# Mutating an antibody Fv against an arginine-rich surface

A surface crowded with arginines poses a mixed chemical problem. Each charged tip needs water or a polar partner, while the hydrocarbon stems and neighbouring hydrophobic residues offer nonpolar packing. The prophage CP4-57 regulatory protein from Mesorhizobium presented such a site to an antibody Fv.

Target sequence: MRTTNTFIRRPDVERLTGLKTSSLYEQMKEGNFPRPIKIGAKAVAWRLADVTEWQERKIAQRDSAAA

Starting design: VH: EVQLVESGGGLVQPGGSLRLSCAASGFTFSNTLINWVRQAPGKGLEWVGEILTVKLIVTTHYAESVKGRFTISRDDSKNSLYLQMNSLKTEDTAVYYCARLSDLIIEDIGNYGYEQPWGQGTTVTVSS VL: DIVMTQTPLSLSVTPGQPASISCKSSQSLLYKDEPDWLNWVLQKPGQSPQRLIYEASNRASGVPDRFSGSGSGTDFTLKISRVEAEDVGVYYCMQTDSLVTFGQGTKLEIK

The predicted pose of the binder on its target:
Amino acid sequence: MRTTNTFIRRPDVERLTGLKTSSLYEQMKEGNFPRPIKIGAKAVAWRLADVTEWQERKIAQRDSAAA
Amino acid sequence: EVQLVESGGGLVQPGGSLRLSCAASGFTFSNTLINWVRQAPGKGLEWVGEILTVKLIVTTHYAESVKGRFTISRDDSKNSLYLQMNSLKTEDTAVYYCARLSDLIIEDIGNYGYEQPWGQGTTVTVSS
Amino acid sequence: DIVMTQTPLSLSVTPGQPASISCKSSQSLLYKDEPDWLNWVLQKPGQSPQRLIYEASNRASGVPDRFSGSGSGTDFTLKISRVEAEDVGVYYCMQTDSLVTFGQGTKLEIK
Repeated sequence: MRTTNTFIRRPDVERLTGLKTSSLYEQMKEGNFPRPIKIGAKAVAWRLADVTEWQERKIAQRDSAAA
Repeated sequence: EVQLVESGGGLVQPGGSLRLSCAASGFTFSNTLINWVRQAPGKGLEWVGEILTVKLIVTTHYAESVKGRFTISRDDSKNSLYLQMNSLKTEDTAVYYCARLSDLIIEDIGNYGYEQPWGQGTTVTVSS
Repeated sequence: DIVMTQTPLSLSVTPGQPASISCKSSQSLLYKDEPDWLNWVLQKPGQSPQRLIYEASNRASGVPDRFSGSGSGTDFTLKISRVEAEDVGVYYCMQTDSLVTFGQGTKLEIK
């Protein structure tokens, strides 16, 4: 179960999702993107599973609109 | 022990093609960000491109100097990455490394700050 | 495009003396609660590069404590408190905030 313990930092969240930094933070404020957790004193990361679940919802929305 | 090993370098004429390989041992390419970096003779390090793999999602980016000519791909059955280089130019002559450059995706929090492997490099010479 | 500028490009140091290398980025590598996405890499003669410092100031595993990184935002420094013969090579700063960019490199030699 690789992804249940995998963390991803903002630069790779942006690579994975295509979101720019400002859009990422704006969507978190709106409750439309998962929030990160602290993994150290000055370190935050997202659980990878939360980010991939968000992406799956976006893909499903696109596929429904195209159908 | 984690390792990356490049292969496939050689002598090629301008306009030719070559495919480099990067094989991993001690880890897999699932949920990783791997980079290709090159170094021309007597010069500094130059980033060439990257591949981020997360489950079924693959994202690539390239330096402007190679965009449209180079393609990074993966083969999970061989635990390997490839750099397909087309329309080669003399300025592409370099040692090519594959490397994990950062802790931007962390498989286990206990390994944060640990090994970031670089391969030994493979030499590409583009010359008439 | 984040441009990384190193100074000096060449450094000749008496063994046991300190050395300092500067790296400046064209854009801030700091955002909110995040670390600075700045790394230092050493390529010793005839070897592949290896990571020394990550997130501006953290030493990578196995790196001697005579190496230290400091700075934030756009201005970063690598210091070697007492240079040893094994420290010869080329030092690169490298940003990982937006894709990847290397500095030009600083060649360190013993005189």

All structures and binding effects described here were computed, and none has been tested by experiment. Numbering is sequential along each chain, and binder residues are marked VH or VL. Each round modified the current lead, initially the starting design, and was judged against it.

## Around the target helix bearing D12, R15 and L16

Round 1 introduced VH N31G + L104F. VH N31 had grazed target T3, T6 and L48, while VH L104 lay against target R9, P11 and D12 and shared a backbone hydrogen bond with R9. There was reason to expect that the pair made binding weaker. The phenylalanine kept the leucine's contacts, but the glycine had no stable partner, and packing was lost between VH L33 and target D12 and between VH I57 and target L16. Either a looser loop or a bulkier side chain may have disturbed the fit.

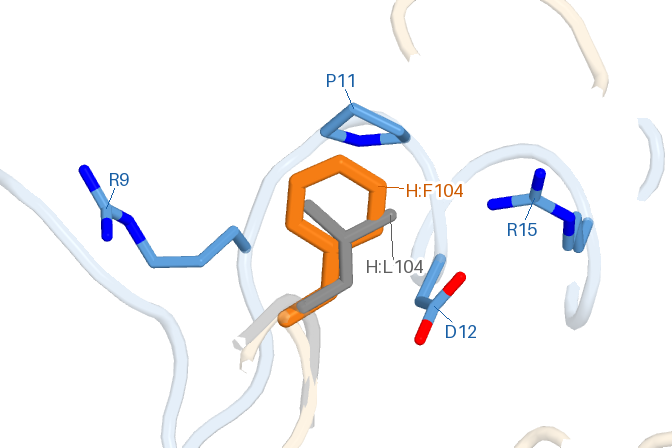
VH L104F beside target R9, P11, D12 and R15, with the old side chain gray, the new one orange and target residues blue. The close-ups each come from a single predicted structure, whose polar contacts are dashed; the text goes by what most predictions agree on, which may be fewer bonds.

Round 2 combined VH L52V + VL L99T. VH L52 had rested on target R15 and L16, whereas VL L99 only brushed R15. After these mutations, the binder showed a large predicted loss in affinity, and it could not be placed reliably on the target. Shortening the more engaged VH leucine was a plausible cause, although it was not tested alone.

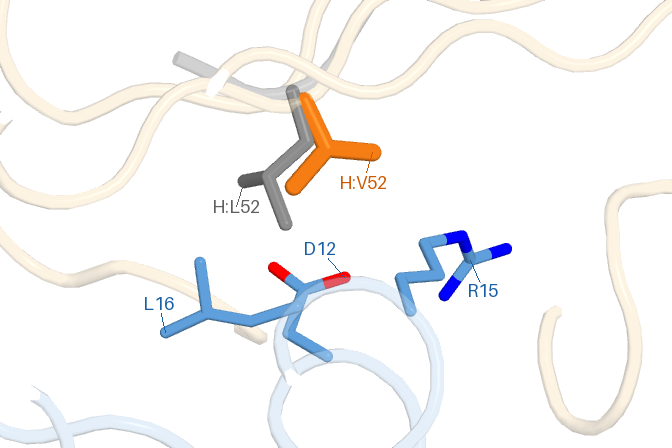
VH L52V, overlaid on the earlier design's pose, with target D12, R15 and L16.

## The interface at target Y25 and L16

In round 3, VL K32V replaced a lysine that lay against target Y25. Its effect on binding was evaluated, and the computed call was neutral. The valine scarcely reached Y25, and VL Y31 also lost its packing there, while VL D33 gained packing and a backbone hydrogen bond with target V44. The loop may have traded comparable contacts, and the mutation was not kept.

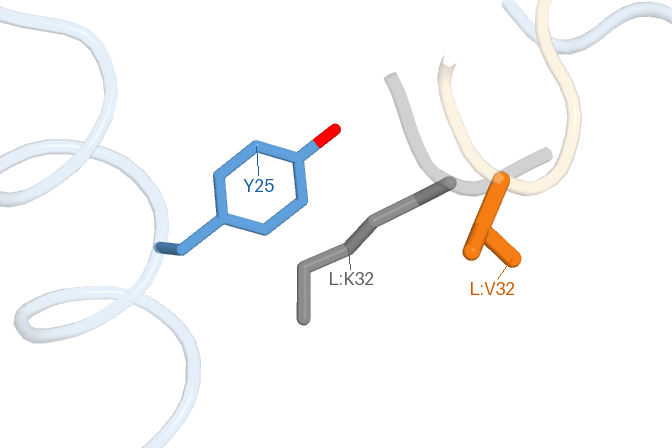
VL K32V beside target Y25.

Round 4 tested VH L52Y, at the leucine that contacted target R15 and L16. The mutation was predicted to make binding much weaker. No dependable pose emerged, so crowding by the larger ring could only be inferred.

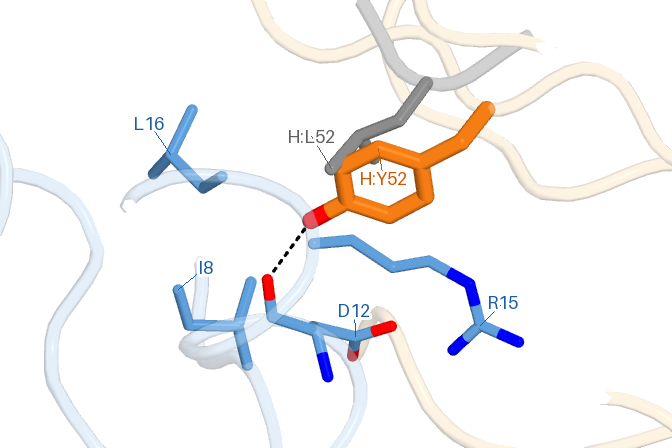
VH L52Y with target I8, D12, R15 and L16.

Round 5 changed the same leucine beside target R15 and L16 with VH L52E. Carrying it, the binder was expected to bind far worse than the current lead. Again the pose was unresolved. Glutamate could in principle pair with R15, but burying a charge against L16 would be costly. Together, the three substitutions suggested a need for both leucine's shape and its nonpolar character. The starting design remained the current lead.

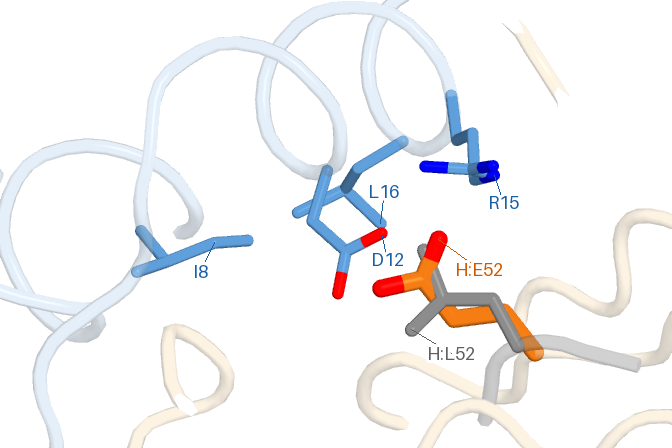
VH L52E, overlaid on the earlier design's pose, with target I8, D12, R15 and L16.

## Around target R9 and R10

Round 6 introduced VL Y31H + W37Y. VL Y31 had lain against target T21 and Y25, and VL W37 against target R9 and P11. There was reason to expect stronger binding, and the variant became the current lead. VL H31 packed against target R10 and hydrogen-bonded to it, while VL Y37 kept the tryptophan's contacts and added a hydrogen bond to target R9. Polar partners for these arginines probably outweighed the packing lost at target T21 and Y25, though neither mutation could be credited alone.

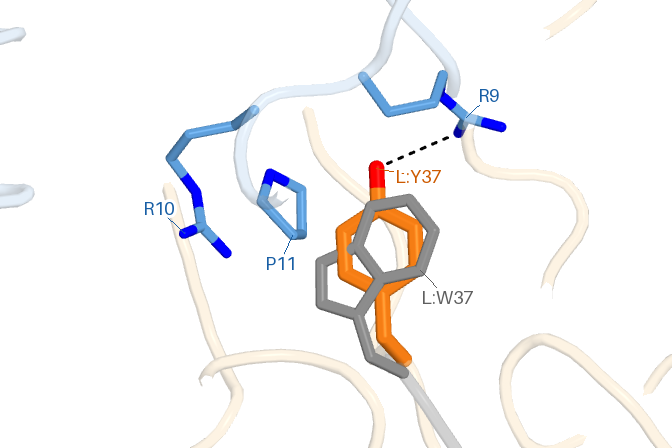
VL W37Y with target R9, R10 and P11.

Round 7 tried VL D97E + L99I. The aspartate had formed a salt bridge with target R10, and the leucine had skimmed target R15. After the change, modelled affinity was on a par with the current lead, which was retained. Both interactions persisted, suggesting that the bridge tolerated a longer acid. VH K55 also reached target T52, and VL S98 gained a backbone hydrogen bond to target R15, without evident benefit.

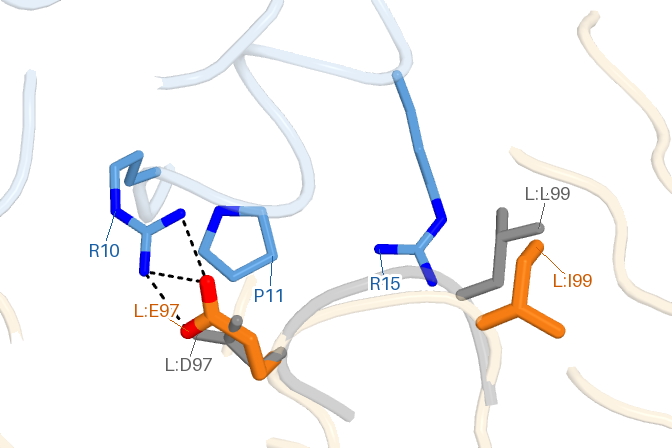
VL D97E + L99I with target R10, P11 and R15.

Round 8 paired VH E107Y + VL H31R. The glutamate had lightly touched target T4, N5 and T6, and the histidine had hydrogen-bonded to target R10. The predicted effect on binding was judged neutral, and neither mutation was kept. VH Y107 settled against target T6, while VL R31 still packed against target R10 but brought a like charge in place of the hydrogen bond. The effects may have cancelled, or both may have been small.

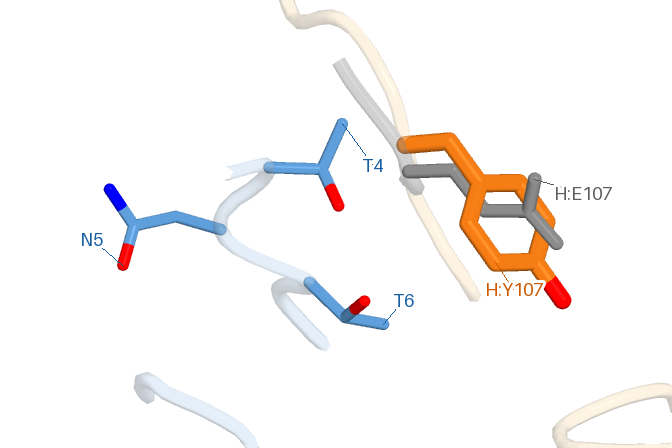
VH E107Y with target T4, N5 and T6.

## Beside target I39 and A43

In round 9, VH Y112I replaced a tyrosine that lay against target R9 and hydrogen-bonded to it. This made predicted binding stronger and was carried forward. The isoleucine only grazed target R9 and I39, so its own contacts did not explain the gain. Elsewhere, VH K55 formed a salt bridge with target E56, VH N31 packed against target L48, and VH I105 against target T6. The smaller side chain may have let VH seat more favorably.

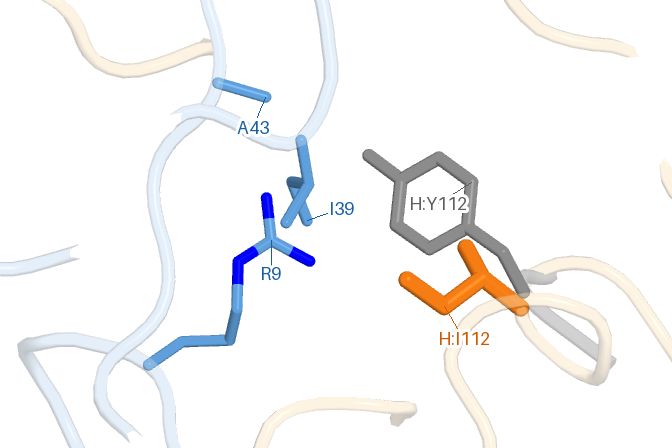
VH Y112I with target R9, I39 and A43.

Round 10 applied VH I109L to a residue resting on target F7 and I39. Carrying it, the binder was expected to bind like the current lead, so isoleucine stayed. Leucine covered the same residues, suggesting that this hydrophobic patch accepted either branching pattern.

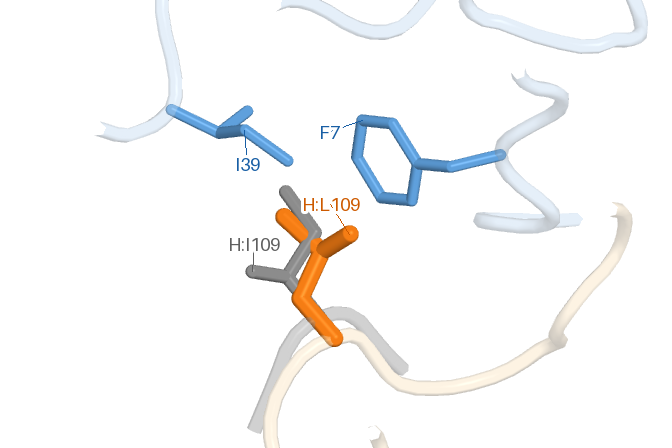
VH I109L with target F7 and I39.

Round 11 tested VL P35A + L99I. The proline had sat against target A43, and the leucine at the edge of target R15. There was reason to expect neither stronger nor weaker binding, and the pair was set aside. VL A35 made a backbone hydrogen bond with target K42, perhaps offsetting the lost proline packing. VL I99 remained peripheral, and the bond from VL S98 to target R15 appeared again.

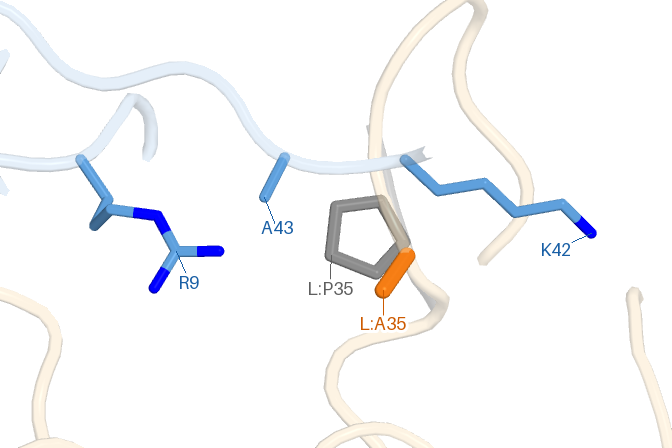
VL P35A with target R9, K42 and A43.

## The CDR3 loops and the adjoining CDR-L1 rim

Round 12 introduced VH L104H + VL V100P. The leucine had covered target R9, P11 and D12, while the valine just reached target R15. After these mutations, the binder showed a predicted gain in affinity and became the current lead. Both new residues kept their predecessors' contacts, including the backbone bond to R9. Target R15 gained packing from framework residue VH H61 and the backbone hydrogen bond from VL S98. Histidine may suit these charged surroundings better than leucine or phenylalanine, or proline may have stiffened its loop, but their contributions were not separated.

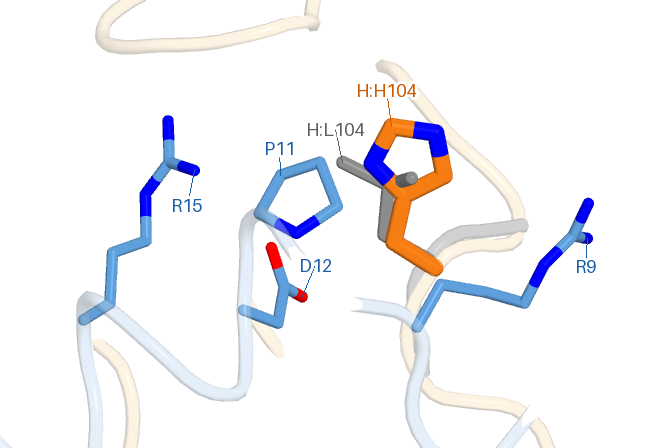
VH L104H with target R9, P11, D12 and R15.

Round 13 combined VH E107Y + I112D. Both old residues had made only light contact, the glutamate with target N5 and T6 and the isoleucine with target R9 and I39. The computed call on binding was unfavorable, and the pair was dropped. VH Y107 again lay against target T6, but VH D112 found no lasting partner. Packing was also lost between VH H61 and target R15 and between VH I105 and target L48. Since the tyrosine had appeared in a neutral pair, the unpaired aspartate seemed the likelier cause, though this remained unproven.

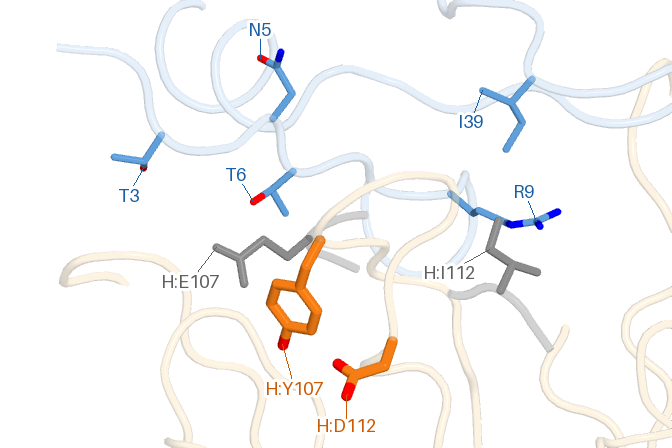
VH E107Y + I112D with target T3, N5, T6, R9 and I39.

In round 14, VL D33F replaced an aspartate that brushed target K42, A43 and V44. It made predicted binding no different and was not kept. The ring touched those residues just as lightly, as might be expected at an exposed rim. VL H31 lost its packing against target R10 but gained a backbone hydrogen bond to target K42.

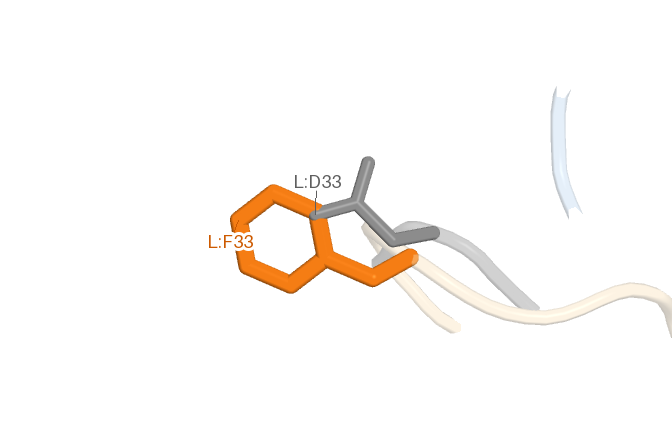
VL D33F, with no target residue close enough to be drawn.

Round 15 tested VL S98V, at the serine with a backbone hydrogen bond to target R15. Carrying it, the binder was modelled to bind like the current lead, which stood. The bond survived, apparently having no need of the serine hydroxyl. VH H61 lost its packing against target R15, as it had in round 14, suggesting that this contact was dispensable.

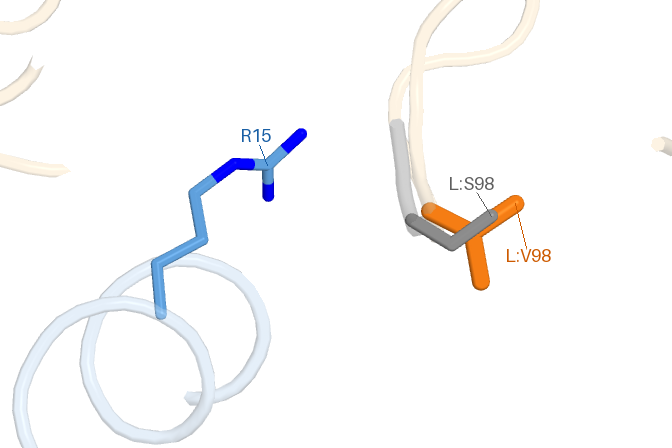
VL S98V beside target R15.

## The whole interface

The best design came from round 12 and carried VH L104H + Y112I and VL Y31H + W37Y + V100P. It was predicted to bind far better than the starting design, with a confidently modelled interface.

Final design: VH: EVQLVESGGGLVQPGGSLRLSCAASGFTFSNTLINWVRQAPGKGLEWVGEILTVKLIVTTHYAESVKGRFTISRDDSKNSLYLQMNSLKTEDTAVYYCARLSDHIIEDIGNIGYEQPWGQGTTVTVSS VL: DIVMTQTPLSLSVTPGQPASISCKSSQSLLHKDEPDYLNWVLQKPGQSPQRLIYEASNRASGVPDRFSGSGSGTDFTLKISRVEAEDVGVYYCMQTDSLPTFGQGTKLEIK

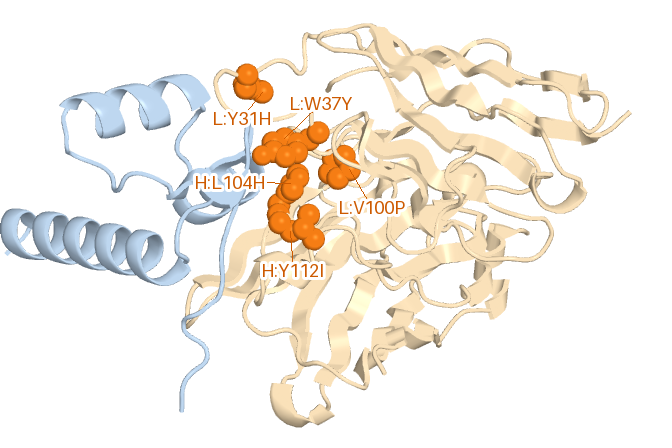
The whole final complex, with the target pale blue, the binder pale orange and side chains that differ from the start as orange spheres.

The predictions favored a binder that gave each central arginine an acidic partner: VL E55 for target R9, VL E34 and D97 for target R10, and VH E50 for target R15. None of these charges was removed as a test, though glutamate served equally at VL 97. Backbone hydrogen bonds joined VH H104 and I106 to target R9 and F7, respectively. Aliphatic side chains covered the hydrophobic patches, with VH L52, V54 and I57 on target L16, and isoleucine or leucine at VH 109 on target F7 and I39.

Around this core, the predictions favored histidine at VL 31 together with tyrosine at VL 37, histidine at VH 104 together with proline at VL 100, and isoleucine over tyrosine at VH 112. They were indifferent to the mutations tried at VL 32, 33, 35, 98 and 99. They argued against VH N31G + L104F, against VH E107Y + I112D, and most strongly against variants that put a shorter, aromatic or acidic side chain in place of VH L52.